# Nanobody design against an LTXXQ motif family protein

Target, an LTXXQ motif family protein from Aquaspirillaceae: MHGRMMGHMHAAMDPAKVDARLDKLKSALKLSNGQQAGWQRYADFVREQAKQHREQFDKMREQTPPTRAPERMERMSEHMQLRMKSMEAMKDETRRFYDTLTDTQKTAFDQAMPQPRHGKR

Starting nanobody, numbered sequentially along the chain: QVQLQESGGGLVQAGGSLRLSCAVSGSVSSIDETGWYRQAPGKQREFVASISSGGSTEYRDSVKGRFTISRDNAKNTVYLQMNSLKPEDTAVYYCNAAEFDDFYGYPTDMYWGQGTQVTVSS

A model of the two together, with the target as the first chain:
Amino acid sequence: MHGRMMGHMHAAMDPAKVDARLDKLKSALKLSNGQQAGWQRYADFVREQAKQHREQFDKMREQTPPTRAPERMERMSEHMQLRMKSMEAMKDETRRFYDTLTDTQKTAFDQAMPQPRHGKR
Amino acid sequence: QVQLQESGGGLVQAGGSLRLSCAVSGSVSSIDETGWYRQAPGKQREFVASISSGGSTEYRDSVKGRFTISRDNAKNTVYLQMNSLKPEDTAVYYCNAAEFDDFYGYPTDMYWGQGTQVTVSS
Repeated sequence: MHGRMMGHMHAAMDPAKVDARLDKLKSALKLSNGQQAGWQRYADFVREQAKQHREQFDKMREQTPPTRAPERMERMSEHMQLRMKSMEAMKDETRRFYDTLTDTQKTAFDQAMPQPRHGKR
Repeated sequence: QVQLQESGGGLVQAGGSLRLSCAVSGSVSSIDETGWYRQAPGKQREFVASISSGGSTEYRDSVKGRFTISRDNAKNTVYLQMNSLKPEDTAVYYCNAAEFDDFYGYPTDMYWGQGTQVTVSS
């Protein structure tokens, strides 16, 4: 058994997409040797959050969708709560890493952020 | 908004083949993943196969080597070629499309089709 279970990864989580975003950001930051440990902590946190969130999403897709209004609202509320918790943790970890950057690096961080999709945000 | 329409289901003998289609319409450029799930009566819905916007595929172990998922970008249609069908493959097959947040990678939206019945007789 390899160390990665295919079921938890369904290609759609796209760990390569998360890794590609992290690689792009790291390249833009041009980190010093003293910043590498902070980067590694940040990158590991991002990967772990994405993995956990994907596993919960995949479990939701293996449940019969609710058809009655109160149950649909309850499921929506549960999804929003999970998303809120993940965003709070990401916000804190991002701030911690960001505060270790120089002003030039902060500008690069801001510019490397993905743009919102047209019509979504 | 994204809308999914499945087709191609039917009755087939064991060992036979079917090709399912999922036509995707609406804001199709926002879709990061399309895939197939199936549900037999009284059972949980289960993953069958998926294809990402980048072309990566995944399969449930029990269908590997028998099923192939593919996409025709010109038609915005995802296909599931099902070969060597077994009675255990009998189920309603649902197309699912998912969108993910580009910033954090969280799933943001998902869509389901109405389903297409596949019945495999012995």

All structures and binding outcomes here were computed, not measured.

Round 1. The CDR1 mutation p.Ser30Thr left predicted binding about the same. Serine's backbone had hydrogen-bonded to target Arg117, whereas threonine only grazed target Arg117 and Lys120. The starting design remained the reference.

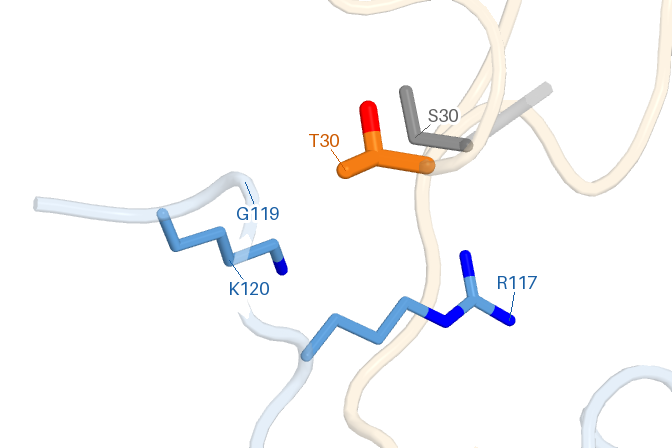
p.Ser30Thr near target Arg117 and Lys120, with the old side chain gray, the new one orange and target residues blue. Only one of the repeated predictions is pictured each time, with dashes for its possible hydrogen bonds; the description keeps to bonds found in a majority of the models.

Round 2. With p.Asp32His + p.Tyr106Val, predicted affinity increased, and this became the reference. In CDR1, position 32 traded salt bridges to target Lys17 and Arg117 for packing on target Ala16. In CDR3, the smaller Val106 kept target His53 and exchanged target Ser86 for Ala50. The pose shifted, and binder Arg45 and Pro107 gained backbone hydrogen bonds to target Glu62 and His53, respectively. A closer fit may have outweighed the lost charge pairs, though neither mutation was tested alone.

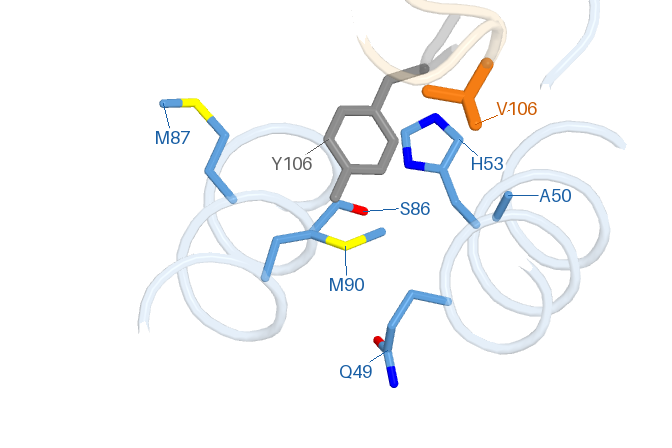
p.Tyr106Val with target Ala50, His53 and Ser86.

Round 3. Predicted affinity held steady after p.Asp109Glu in CDR3, so the reference stayed. Aspartate had brushed target Phe57 and Arg83, and the longer glutamate only brushed Phe57, forming no salt bridge.

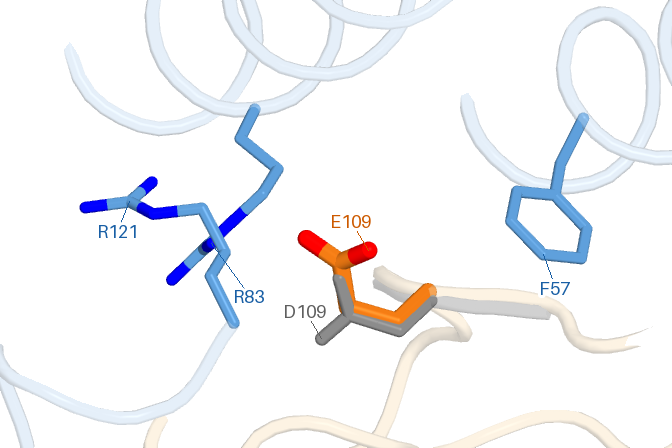
p.Asp109Glu with target Phe57 and Arg83.

Round 4. Under p.Ser52Asn + p.Gly54Asp + p.Glu58Asp + p.Asp102Glu, the modelled interaction got weaker, and the set was dropped. In CDR2, Asn52 lost serine's hydrogen bond to target Asp14, Asp54 brought a like charge near that residue, and Asp58 made no steady contact. In CDR3, Glu102 kept a backbone hydrogen bond to target Arg21 but lost the salt bridge. Repulsion and lost polar contacts may both have contributed.

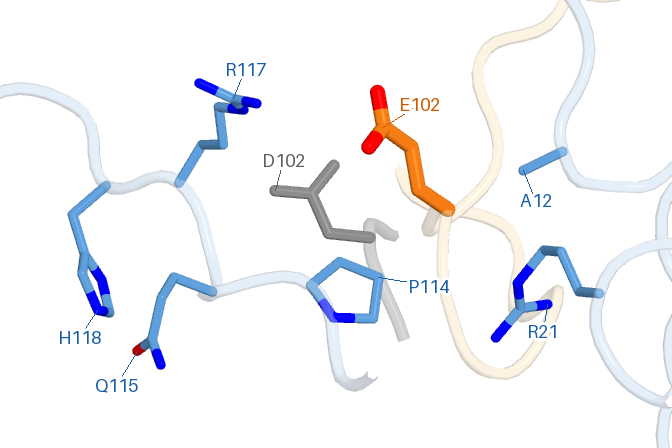
p.Asp102Glu with target Arg21, Pro114 and Arg117.

Round 5. p.Ser27Thr + p.Ser56Met made little difference to predicted binding and was not kept. CDR1 position 27 had no steady contact either way. Met56 in CDR2 packed on target His10, but the pose moved and binder Arg45 lost its backbone bond to target Glu62, perhaps cancelling the gain.

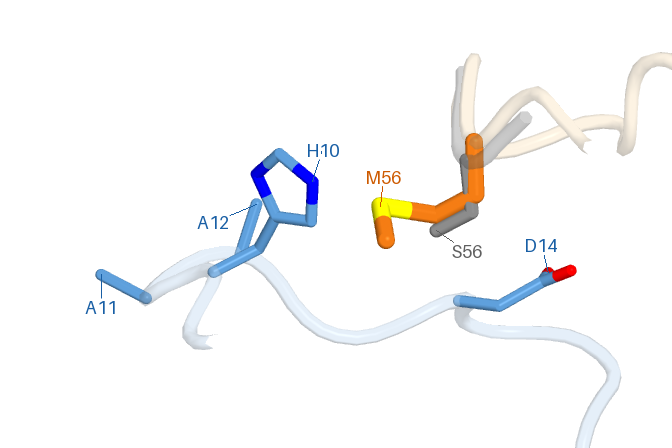
p.Ser56Met with target His10, Ala11 and Asp14.

Round 6. Predicted binding was far weaker with p.Ser53Asn + p.Gly54Tyr + p.Tyr59Met + p.Pro107His, which was discarded. The variant could not be placed reliably, so its contacts were unknown. The CDR2 positions had made little or no contact, whereas Pro107 had packed on target His53, Arg54 and Phe57. Losing that rigid ring was a plausible, unproven cause.

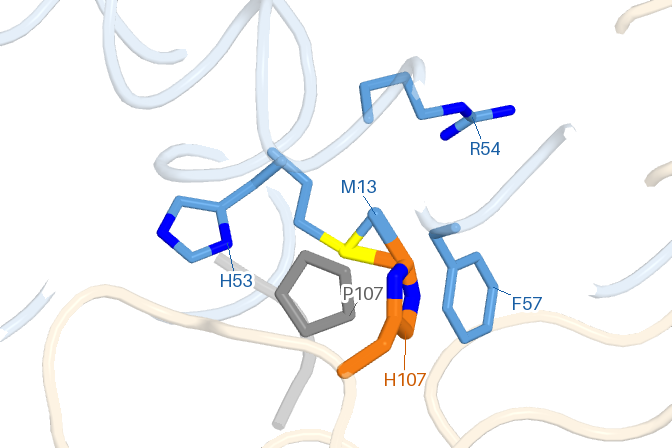
p.Pro107His with target His53, Arg54 and Phe57.

Round 7. p.His32Asp + p.Gly54Asp + p.Val106Tyr + p.Asp109Glu sharply decreased predicted affinity and was set aside. It included a reversal of round 2. Asp32 and Asp54 found no steady partner, Glu109 only grazed target Phe57, and Tyr106 packed on target His53 and Met87, leaving Ala50. The backbone bonds gained in round 2 disappeared, consistent with their having supported the fit.

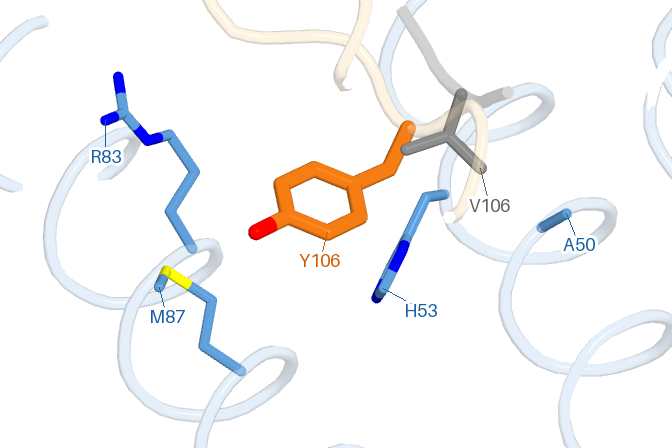
p.Val106Tyr with target Ala50, His53 and Met87.

Round 8. The modelled interaction got stronger with p.Ser52Trp, giving a new reference. Serine had hydrogen-bonded to target Asp14, while tryptophan packed across target Asp14, Ala16 and Lys17. As the pose adjusted, binder Gly55 gained a backbone hydrogen bond to Asp14. The broad indole probably covered this target loop better while CDR2 still supplied a polar partner.

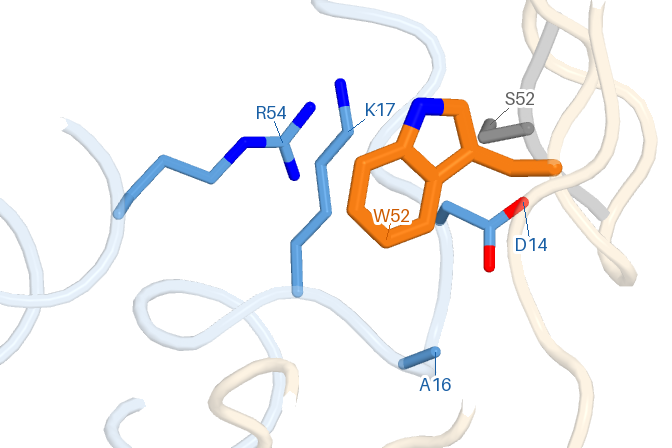
p.Ser52Trp with target Asp14, Ala16, Lys17 and Arg54.

Round 9. For p.Glu33Thr + p.Asp102Tyr + p.Val106Thr + p.Pro107Ser, predicted affinity decreased steeply, and the reference stood. No dependable pose emerged. The set removed the CDR1 carboxylate that paired with target Arg54 and Arg61, and put polar side chains where Val106 and Pro107 had packed around target His53. Either change could have been costly.

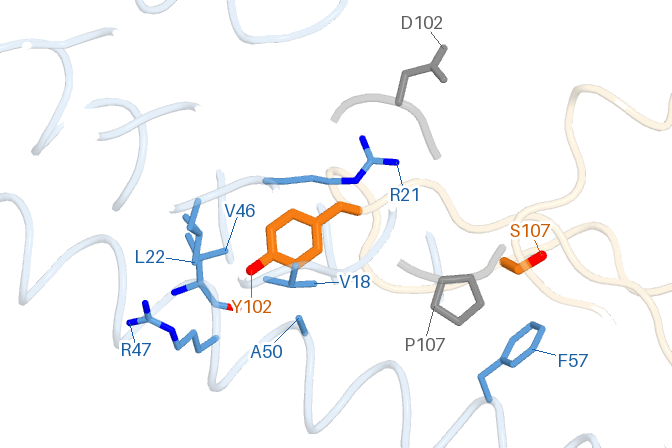
p.Asp102Tyr and p.Pro107Ser laid onto the earlier design's pose, with target Arg21, Ala50 and Phe57.

Round 10. p.Glu33Gln + p.Asp102Glu + p.Tyr104Phe + p.Gly105Phe made the modelled interaction much weaker and was rejected. Neutral Gln33 offered a hydrogen bond to target Arg61 in place of the salt bridges. Phe104 lacked tyrosine's hydrogen bond to target Thr94 and packed less widely. Glu102 gained contacts with target Met13 and Arg21, as did Phe105, but the pose shifted and binder His32 and Trp52 left target Ala16. The added bulk may have displaced the binder.

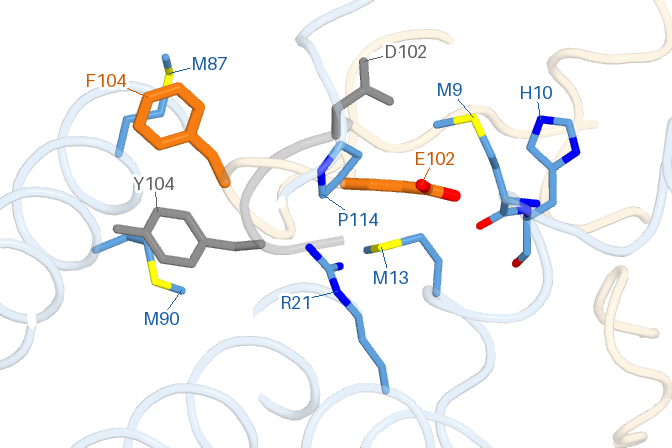
p.Tyr104Phe and p.Asp102Glu, with the old binder laid onto the new pose, near target Met13, Arg21, Met87 and Met90.

Round 11. After p.Asp109Gly, predicted binding was much weaker, so aspartate stayed. It had only skimmed target Phe57 and His79, and glycine still skimmed Phe57, so local contacts explained little. Farther away, binder Trp52 lost target Ala16 and Lys17 as the pose changed. Glycine's flexibility may have unsettled CDR3.

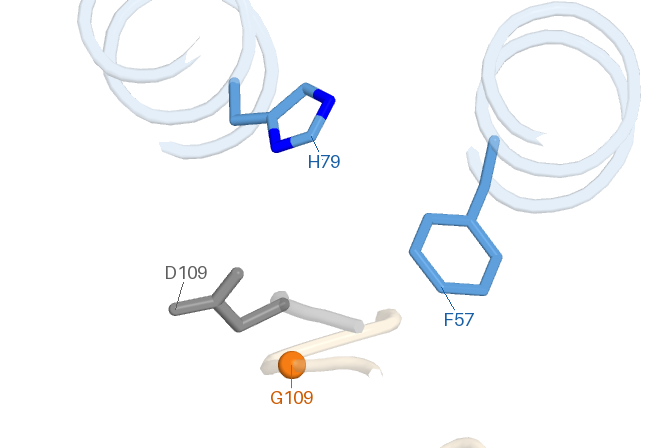
p.Asp109Gly with target Phe57 and His79.

Round 12. p.Asp102Pro left the modelled interaction essentially unchanged and was not adopted. Proline kept the packing on target Pro114, and added packing on target Pro116 and a backbone bond to target Arg21. The acid was apparently dispensable here.

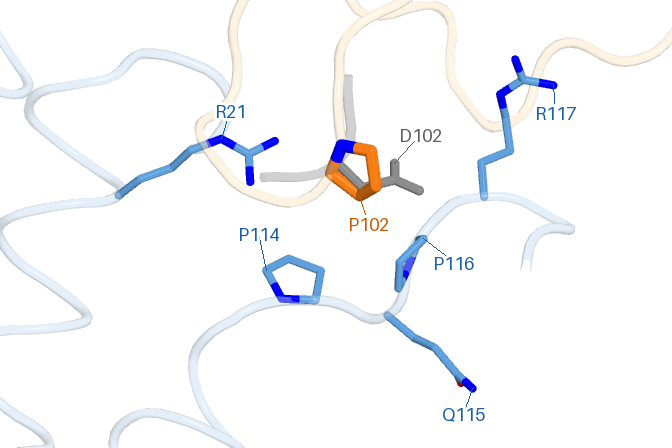
p.Asp102Pro with target Arg21, Pro114 and Pro116.

Round 13. With p.Asp102Ser + p.Phe103Met, predicted affinity barely moved, and the reference was retained. Ser102 exchanged packing on target Pro114 for a backbone bond to target Arg21. Met103 packed on target Met113 as phenylalanine had, suggesting that an aromatic ring was unnecessary.

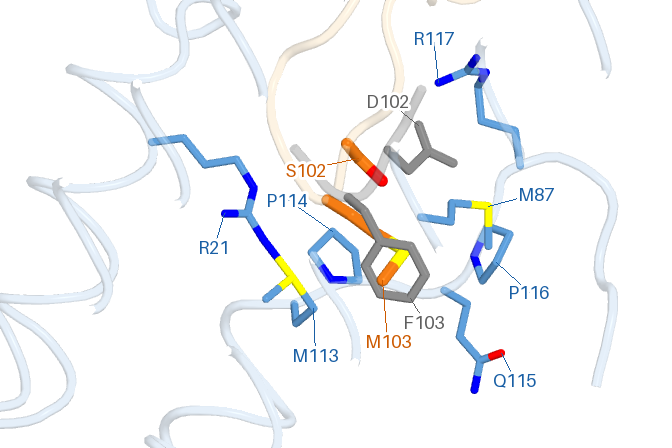
p.Phe103Met and p.Asp102Ser with target Arg21, Met113 and Pro114.

Round 14. Predicted binding stayed level with p.Ser53Thr + p.Asp109Ser, which was not carried forward. Thr53 only grazed target Asp14, and Ser109 target Phe57, much like their predecessors. Serine's tolerance suggested that lost charge alone did not explain round 11.

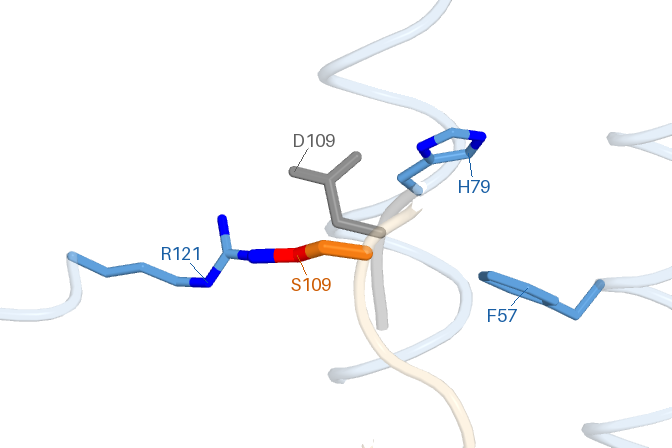
p.Asp109Ser with target Phe57 and His79.

Round 15. The CDR3 pair p.Asp101Tyr + p.Asp102Asn greatly decreased predicted affinity and was abandoned. Tyr101 lost aspartate's faint contact with target Arg21, and Asn102 left target Pro114. These small changes did not explain so large a drop. Because position 102 had tolerated neutral residues, suspicion fell on Tyr101 or on removing both acids together.

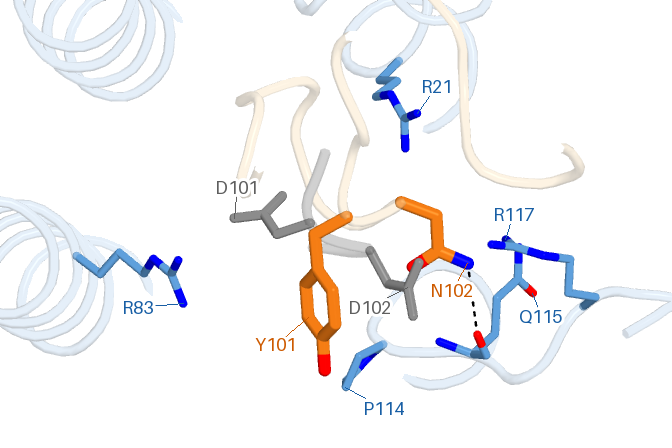
p.Asp102Asn and p.Asp101Tyr with target Arg21, Arg83 and Pro114.

Round 16. With p.Phe103Met + p.Tyr104Leu + p.Val106Leu + p.Asp109Leu, predicted binding was stronger, and the variant became the reference. Met103 packed on target Met87 and Pro116 as well as Met113. Leu104 settled on target Ser86 and Met87, giving up tyrosine's wider packing and its hydrogen bond to target Thr94. Leu106 retained target Ala50 and His53, Leu109 reached target Met76, and binder Asp101 gained a salt bridge to target Arg83. Aliphatic side chains probably suited this methionine-rich surface, although no single mutation could be credited.

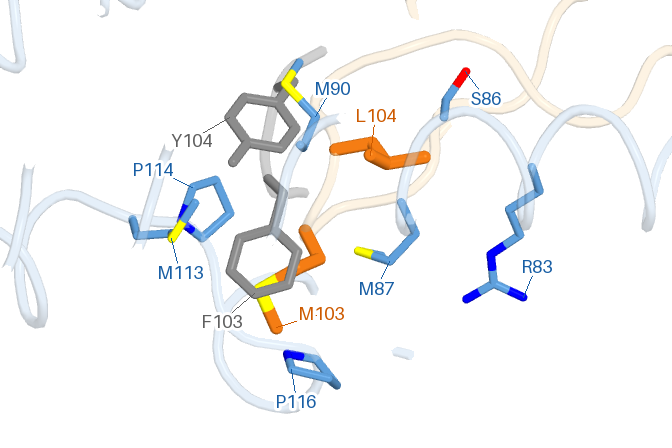
p.Tyr104Leu and p.Phe103Met with target Ser86, Met87, Met113 and Pro116.

The best design came from round 16, with far stronger predicted binding than the start. It carried p.Asp32His + p.Ser52Trp + p.Phe103Met + p.Tyr104Leu + p.Tyr106Leu + p.Asp109Leu.

Final nanobody: QVQLQESGGGLVQAGGSLRLSCAVSGSVSSIHETGWYRQAPGKQREFVASIWSGGSTEYRDSVKGRFTISRDNAKNTVYLQMNSLKPEDTAVYYCNAAEFDDMLGLPTLMYWGQGTQVTVSS

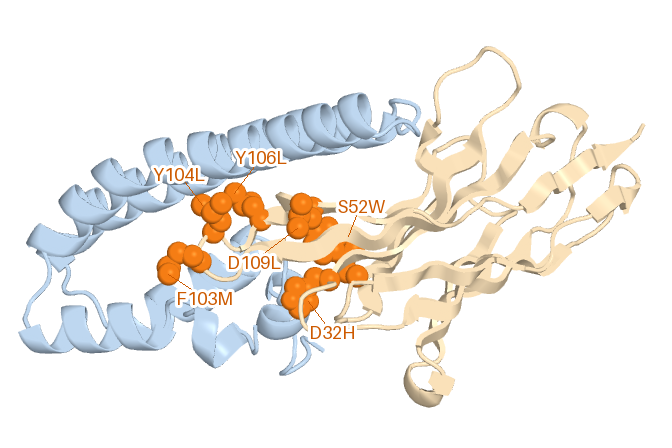
The final complex, with the target pale blue, the binder pale orange and side chains that differ from the start as orange spheres.

The predictions favored a largely nonpolar CDR3 against the target's helices: methionine at 103 and leucines at 104 and 109 for target Met113, Met87 and Met76, valine or leucine at 106 for target Ala50 and His53, and Pro107 for target His53 and Phe57. Binder Met110 also packed on Phe57, while framework Tyr37, Gln39, Arg45 and Trp112 held the target stretch from Arg61 to Pro65, though these were never varied.

At the target's Asp14 to Lys17 loop, the models preferred tryptophan at 52, the only gain traced to a single mutation, alongside His32 and CDR2 backbone hydrogen bonds to Asp14. Acids fitted where they met target arginines, with Glu33 facing Arg54 and Arg61, and Asp101 facing Arg83. Position 102 also accepted proline or serine.

The clearest thing to avoid was glycine at 109. On evidence from combined mutations only, the predictions also disfavored an acid at 54 near target Asp14, a bulky residue at 105, and replacing Glu33, Asp101 or Pro107.